Designing a minibinder for a beta-hydroxyacyl-ACP dehydratase

The target, a beta-hydroxyacyl-ACP dehydratase from Actinomycetes, possibly one domain of it: MITSAGVRALLPHRYPMLLVDRVLTAGAEDIRSLKAVTLNEPWYARLGPQPAEADFAYPEVLLVESWTQTAGLLAQRLAGGGNDDRTMLFGSMRDVSFHRRVFPGDVVEHHARLQRAVNDTVIFEGSSRVGDEPVLTIGAITVAFRPRERLDPEHSGPADPLTGSQRGEKS

The starting binder, 74 residues long: GKEKYNVSFPNPEEMEEDLQKVIKELKKKGVSLEKAFQLLRLIYLYAALKKKKGKIDFKELKSAIDFLVERFKN

Folding the sequences together gives this model.
Amino acid sequence: MITSAGVRALLPHRYPMLLVDRVLTAGAEDIRSLKAVTLNEPWYARLGPQPAEADFAYPEVLLVESWTQTAGLLAQRLAGGGNDDRTMLFGSMRDVSFHRRVFPGDVVEHHARLQRAVNDTVIFEGSSRVGDEPVLTIGAITVAFRPRERLDPEHSGPADPLTGSQRGEKS
Amino acid sequence: GKEKYNVSFPNPEEMEEDLQKVIKELKKKGVSLEKAFQLLRLIYLYAALKKKKGKIDFKELKSAIDFLVERFKN
Repeated sequence: MITSAGVRALLPHRYPMLLVDRVLTAGAEDIRSLKAVTLNEPWYARLGPQPAEADFAYPEVLLVESWTQTAGLLAQRLAGGGNDDRTMLFGSMRDVSFHRRVFPGDVVEHHARLQRAVNDTVIFEGSSRVGDEPVLTIGAITVAFRPRERLDPEHSGPADPLTGSQRGEKS
Repeated sequence: GKEKYNVSFPNPEEMEEDLQKVIKELKKKGVSLEKAFQLLRLIYLYAALKKKKGKIDFKELKSAIDFLVERFKN
């Protein structure tokens, strides 16, 4: 069991992007977590005055990201600690399926299992469920870890961004 | 539904170039660098789930930025 304080210490994400509430179990090659979905999710802030019931479905993109943050915790354990200057990016998705919608009041349980880890690449499989009902299955997701500095468009070395001439436009 | 999604992202070099463009676009919309890093996977996920099968290019990432920033900029 890793409590919410532990999860918050291990993941860099903060509100509204921290999508794992607790770790239930963590083994050598798998991890189980939970995310309670509530009506107070920021996703629901833009609902109209009379939404249909279907409008309360938790978005699939957030369901997969919540699962992926769980897989990221497993990846950290396998690496023996965090690489805070790196970010985990998707390489591919294979055989990802959504089986039932998730609504406020549901508690989603994620399961991520290591398939393979070679160099900077890790392959996971997994699933998510509400109670005994599957909501997400993942045949394989390939992730790669990359230094943050390689993704920063203004990183050209220890010195200068090339933005001075554009400041006057404000456009 | 019962559809299976099969999506491949660009090779590492193209991915880095496209993500640099994504971060530039997010900064133009007032998103801090730290927040931008937290949105990168969501942007790819949104584009991937809309595409369903095949490879993601920057046009699809750009669409995802426009959609997601409105929901998370609040």

The site combined a strand edge, a largely nonpolar patch and a charged flank. The binder's strand paired with the target's backbone between G91 and V96, its second helix lay across target M17, V61, E65 and F90, and its first helix ran past target L89, R146, R150 and L151.

All structures here were computed rather than measured, so every effect on binding is a prediction. Each design was compared with the reference, the best binder so far, which was initially the starting one.

The first design, E3I+L45F, ranked about level with the reference and was not kept. In the binder's second helix, F45 retained leucine's contacts with target V64, E65, F90 and M93 and traded V61 for T68, suggesting room for a larger hydrophobic group. Loop residue I3 made a backbone hydrogen bond to target S97, which E3 had only grazed.

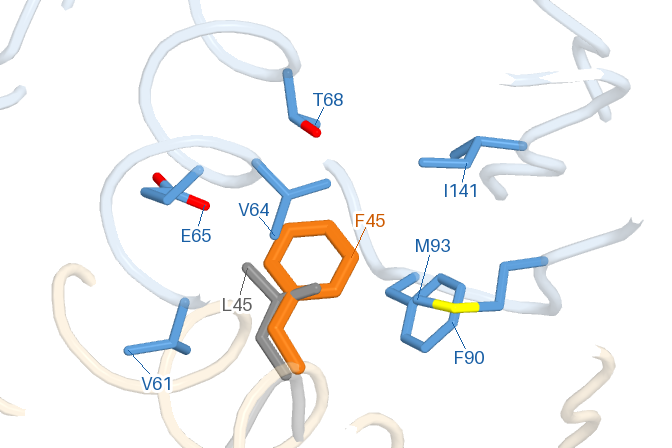
L45F beside target V61, V64, E65, T68, F90 and M93, with the old side chain gray, the new one orange and target residues blue. Only one of the repeated predictions is pictured each time, with dashes for its possible hydrogen bonds; a bond that most other predictions lack is treated as absent in the text.

L19R was predicted to diminish binding greatly. In the first helix, leucine had rested against target L89 and L151. Arginine found no stable partner, the binder shifted, and its F9 lost a backbone hydrogen bond to target G91. A charge was probably a poor match for these nonpolar neighbors.

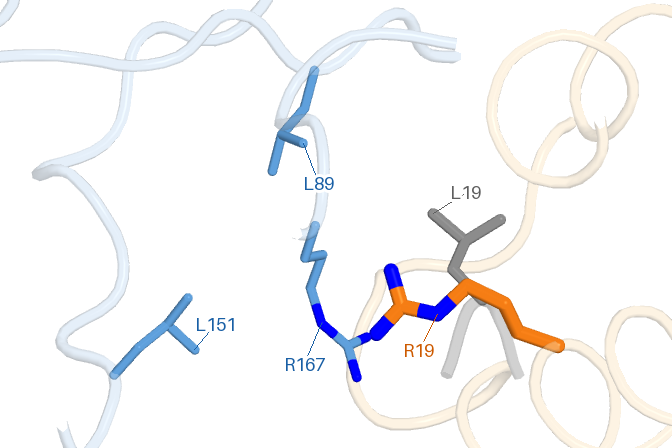
L19R with target L89 and L151.

K4Y+L45R ranked far worse. Loop residue Y4 lay against target D95, as lysine had. R45 still touched target V61, V64 and F90 but lost M93 and E65. Placing a charge in this hydrophobic patch was the likelier cause, although neither mutation was tested alone.

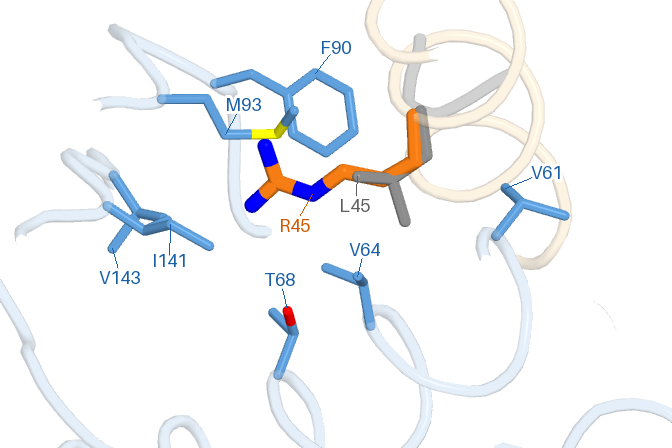
L45R among target V61, V64, F90 and M93.

With Y5K, predicted binding was essentially unchanged, and the reference stayed. This strand residue gave up tyrosine's packing against target V96 and F98 for a salt bridge to E60, while its backbone remained bonded to target D95 and V96. Strand pairing uses main-chain atoms, which may explain the tolerance.

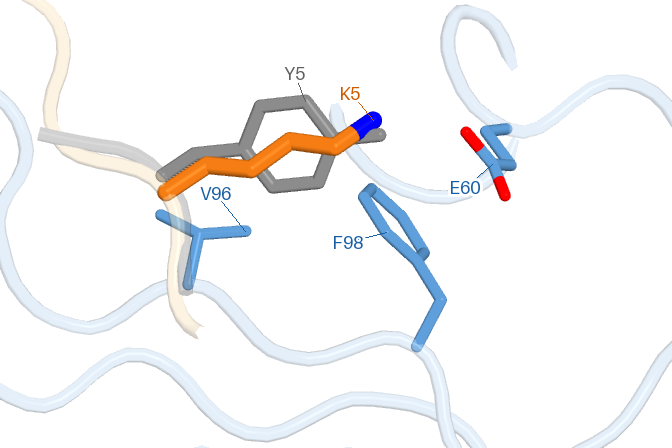
Y5K with target E60, V96 and F98.

The design carrying I23P ranked far worse. Isoleucine had covered target L151 and P153, whereas proline held no lasting contact. The binder moved, and its L19 and Q20 also lost packing. Proline lacks the amide hydrogen needed for helical hydrogen bonding, so it may have distorted the first helix as well.

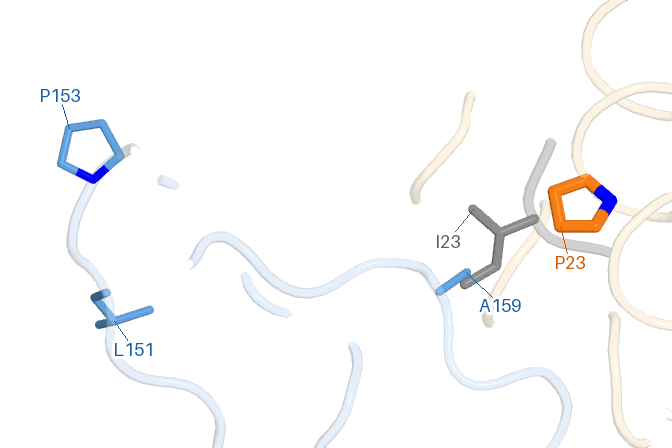
I23P near target L151 and P153.

E16D+L42I was predicted to diminish binding. In the first helix, E16 had formed salt bridges with target R146 and R150; aspartate, one carbon shorter, held neither, and the binder shifted. In the second helix, I42 kept target M17 and E65 but lost leucine's contacts with V61 and L62. Either loss could have mattered.

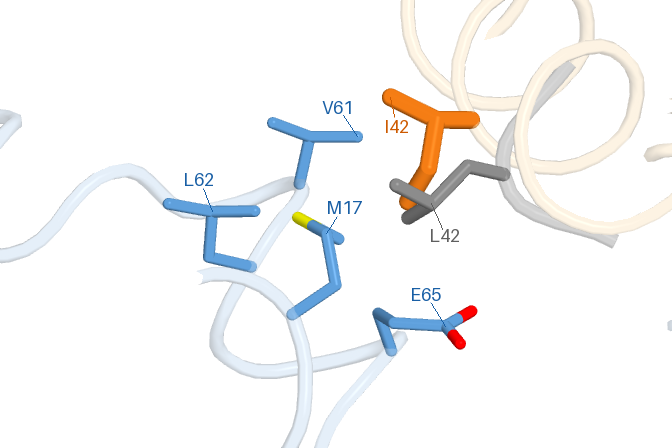
L42I with target M17, V61, L62 and E65.

K35H made no appreciable difference to the ranking and was dropped. This second-helix lysine had only brushed target P16, and histidine made no persistent contact, so there was apparently little to lose.

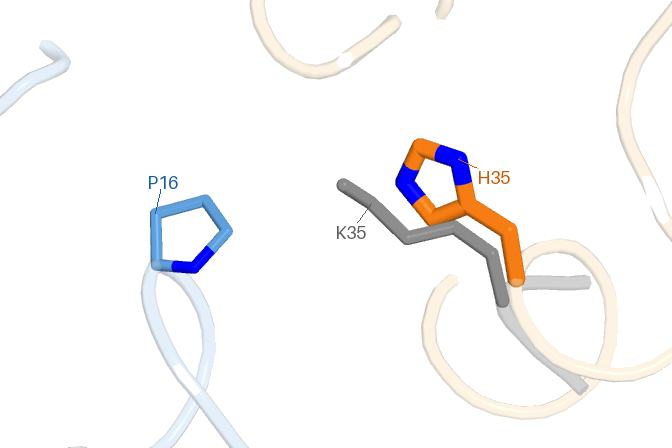
K35H near target P16.

P12W also tied with the reference, which stayed in place. Near the start of the first helix, proline had touched only target R146, while tryptophan spread over L89, A144 and L151 too. The contacts did not explain why this broader coverage brought no benefit.

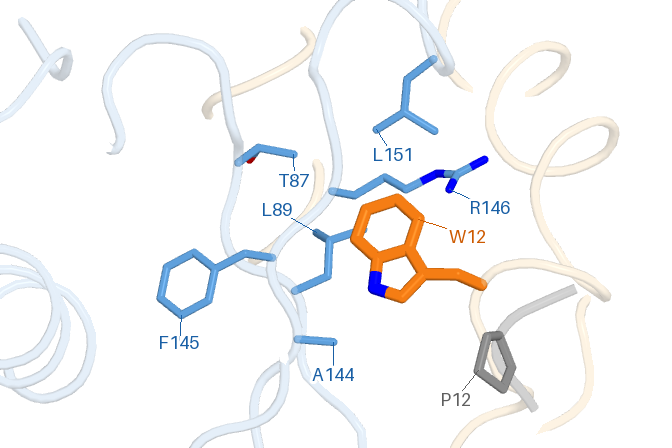
P12W with target L89, A144, R146 and L151.

For E16D+F72Y, the ranking was far worse. D16 again failed to engage target R146 and R150, and the binder shifted. In the third helix, Y72 kept target M17 and gained P16 but left W43 and L62. Two setbacks sharing E16D cast suspicion on the shortened acid without isolating it.

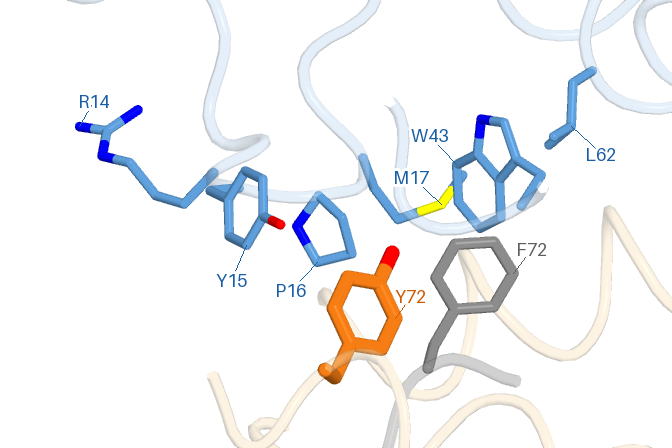
F72Y with target P16, M17, W43 and L62.

V7L+E16R ranked worse. Strand residue L7 preserved the backbone bond to target M93 and added packing against it. R16 replaced glutamate's salt bridges with a positive charge close to target R150. Repulsion and the lost pairing plausibly drove the decline, though V7L could have contributed.

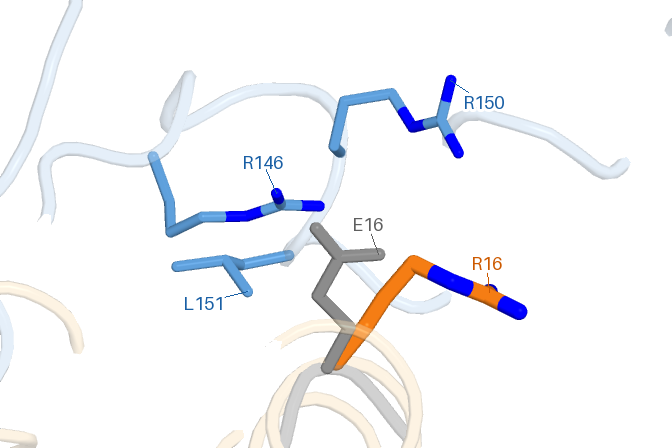
E16R with target R146, R150 and L151.

L33H was predicted to diminish binding. Leucine had leaned against target D152, which histidine scarcely reached. Farther along the same binder helix, R41, L45 and A48 lost contacts too, so the mutation may have affected how that helix sat.

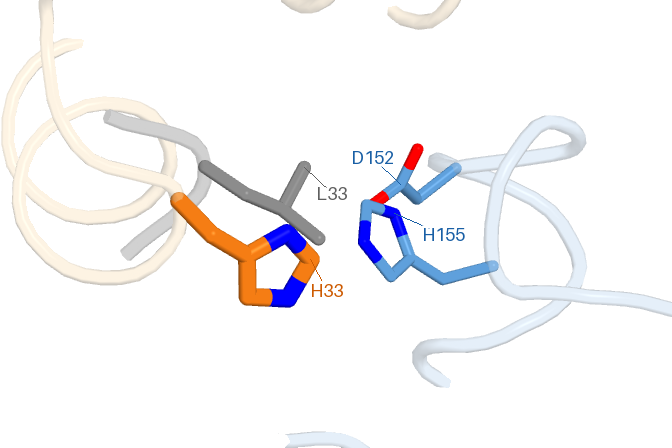
L33H near target D152.

F37Q ranked far below the reference. This second-helix ring had packed against target R148 and L151. Glutamine instead hydrogen-bonded to target T87 and touched L89, while the binder moved and its F9 lost the backbone bond to target G91. A new polar bond apparently could not replace the broad nonpolar surface.

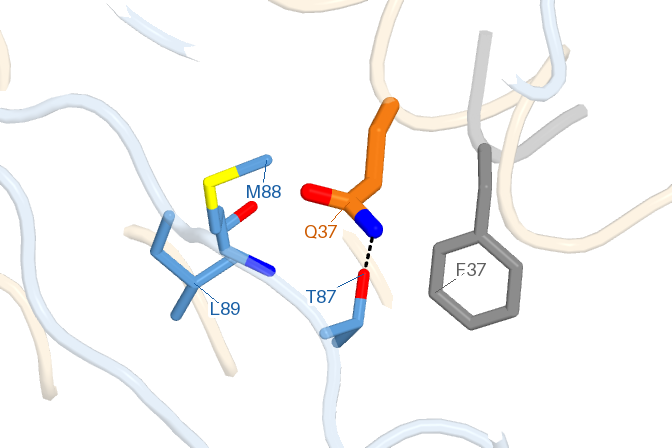
F37Q with target T87, M88 and L89, the old binder superimposed on the new pose.

R41V was predicted to diminish binding sharply. From the second helix, arginine had formed a salt bridge with target E65, hydrogen-bonded to H13 and the M88 backbone, and packed against T68 and F90. Valine kept only F90, and the binder shifted. A short nonpolar side chain could neither reach nor satisfy those polar partners, which probably explained the cost.

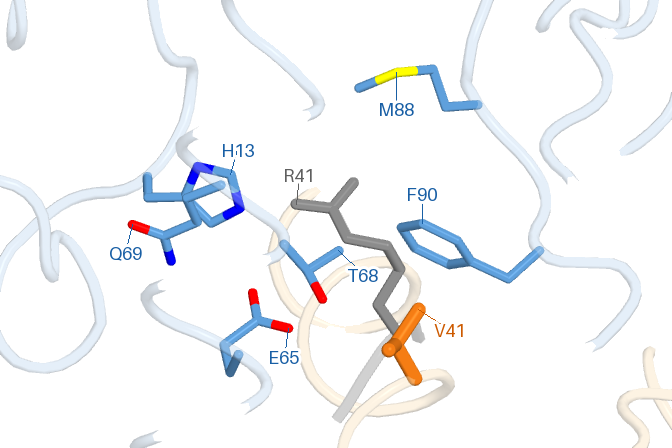
R41V with target H13, E65, T68, M88 and F90.

P12E+Y46L ranked better and became the reference. Where proline had simply touched target R146, glutamate formed a salt bridge with it and a hydrogen bond to T121. In the second helix, L46 settled against target V61, which tyrosine had only skimmed. Both changes suited their surroundings chemically, but neither could be credited alone.

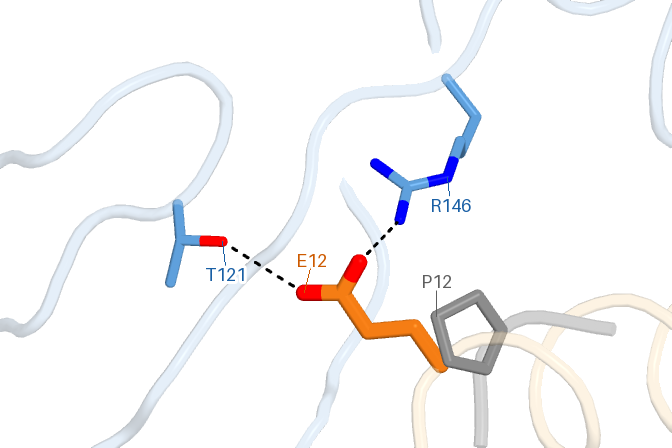
P12E with target T121 and R146.

Added to this reference, R41K+F72M ranked far worse. K41 kept the salt bridge to target E65 and hydrogen-bonded to T68, but lost arginine's bonds to H13 and the M88 backbone, and the binder moved. M72 retained target W43 and added P16 and M17. Together with R41V, this suggested that position 41 needed arginine's branched array of hydrogen-bond donors as well as its charge, though F72M may have shared the blame.

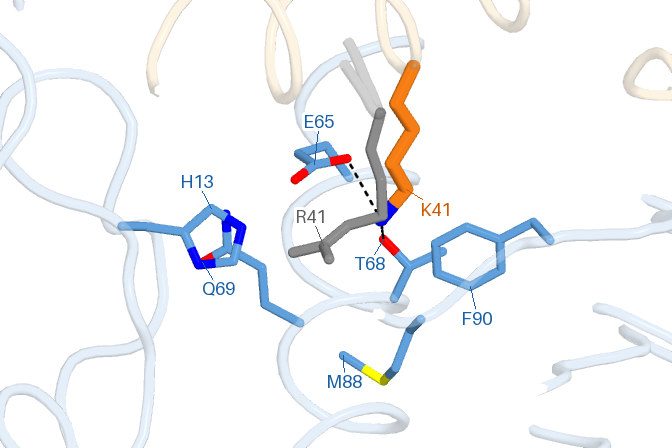
R41K with target H13, E65, T68, M88 and F90.

L19Y was predicted to boost binding and was carried forward into the reference. Tyrosine maintained leucine's packing against target L89 and added a hydrogen bond to the F90 backbone. Binder Y44 also gained a bond to the target's M93 backbone. Unlike arginine at position 19, tyrosine offered an uncharged ring with a polar tip, which plausibly suited both the nonpolar surface and the backbone beside it.

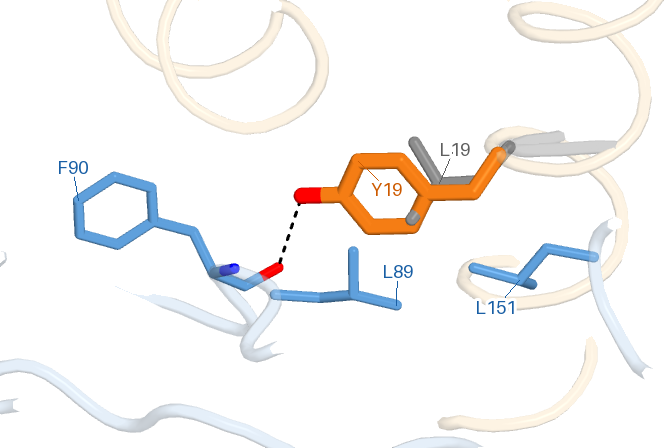
L19Y with target L89, F90 and L151.

F72Y on its own left predicted binding about the same and was not adopted. Tyrosine stayed against target W43 but lost phenylalanine's contact with M17. This tolerance pointed further toward E16D as the problem in E16D+F72Y, although the reference had changed in between.

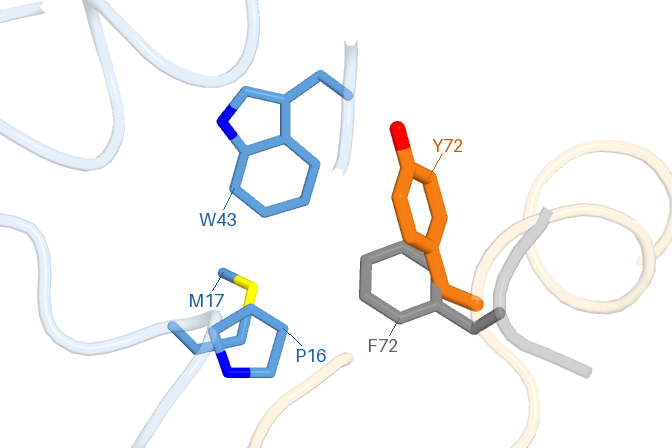
F72Y with target P16, M17 and W43.

The best design overall carried P12E+L19Y+Y46L. It ranked far better than the starting binder, and its interface was predicted with confidence.

Its sequence: GKEKYNVSFPNEEEMEEDYQKVIKELKKKGVSLEKAFQLLRLIYLLAALKKKKGKIDFKELKSAIDFLVERFKN

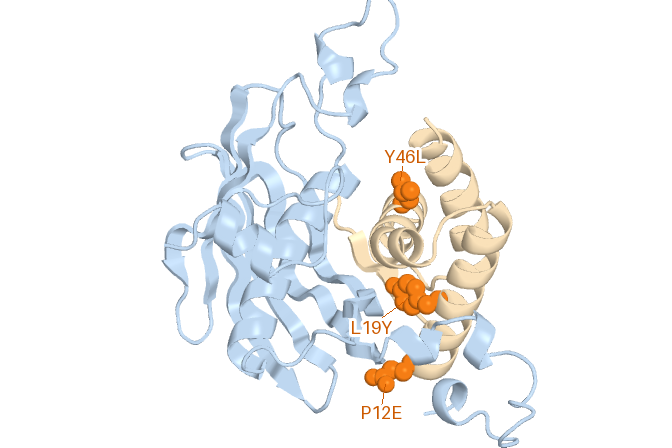
The final complex, with the target pale blue, the binder pale orange and the side chains that differ from the start as orange spheres.

For this target, the predictions favored a binder strand paired with the G91 to V96 edge, supported by helices carrying well-matched side chains. In the second helix, they favored arginine at binder position 41, facing target H13, E65 and M88, along with phenylalanine at 37 and leucine at 33. Hydrophobic residues at binder positions 42, 45 and 46 suited the patch around target V61, though these were changed only in pairs of mutations.

In the first helix, the predictions favored tyrosine at 19, against target L89 and F90, and isoleucine over proline at 23. Glutamates at binder positions 12 and 16 complemented target R146 and R150, again on evidence from paired mutations. Binder positions 5, 35 and 72 tolerated the single mutations tried. The changes that the predictions argued against were positive charge at 19 and probably 45, proline within the first helix, loss of the ring at 37, a shorter or oppositely charged residue at 16, and replacement of the arginine at 41.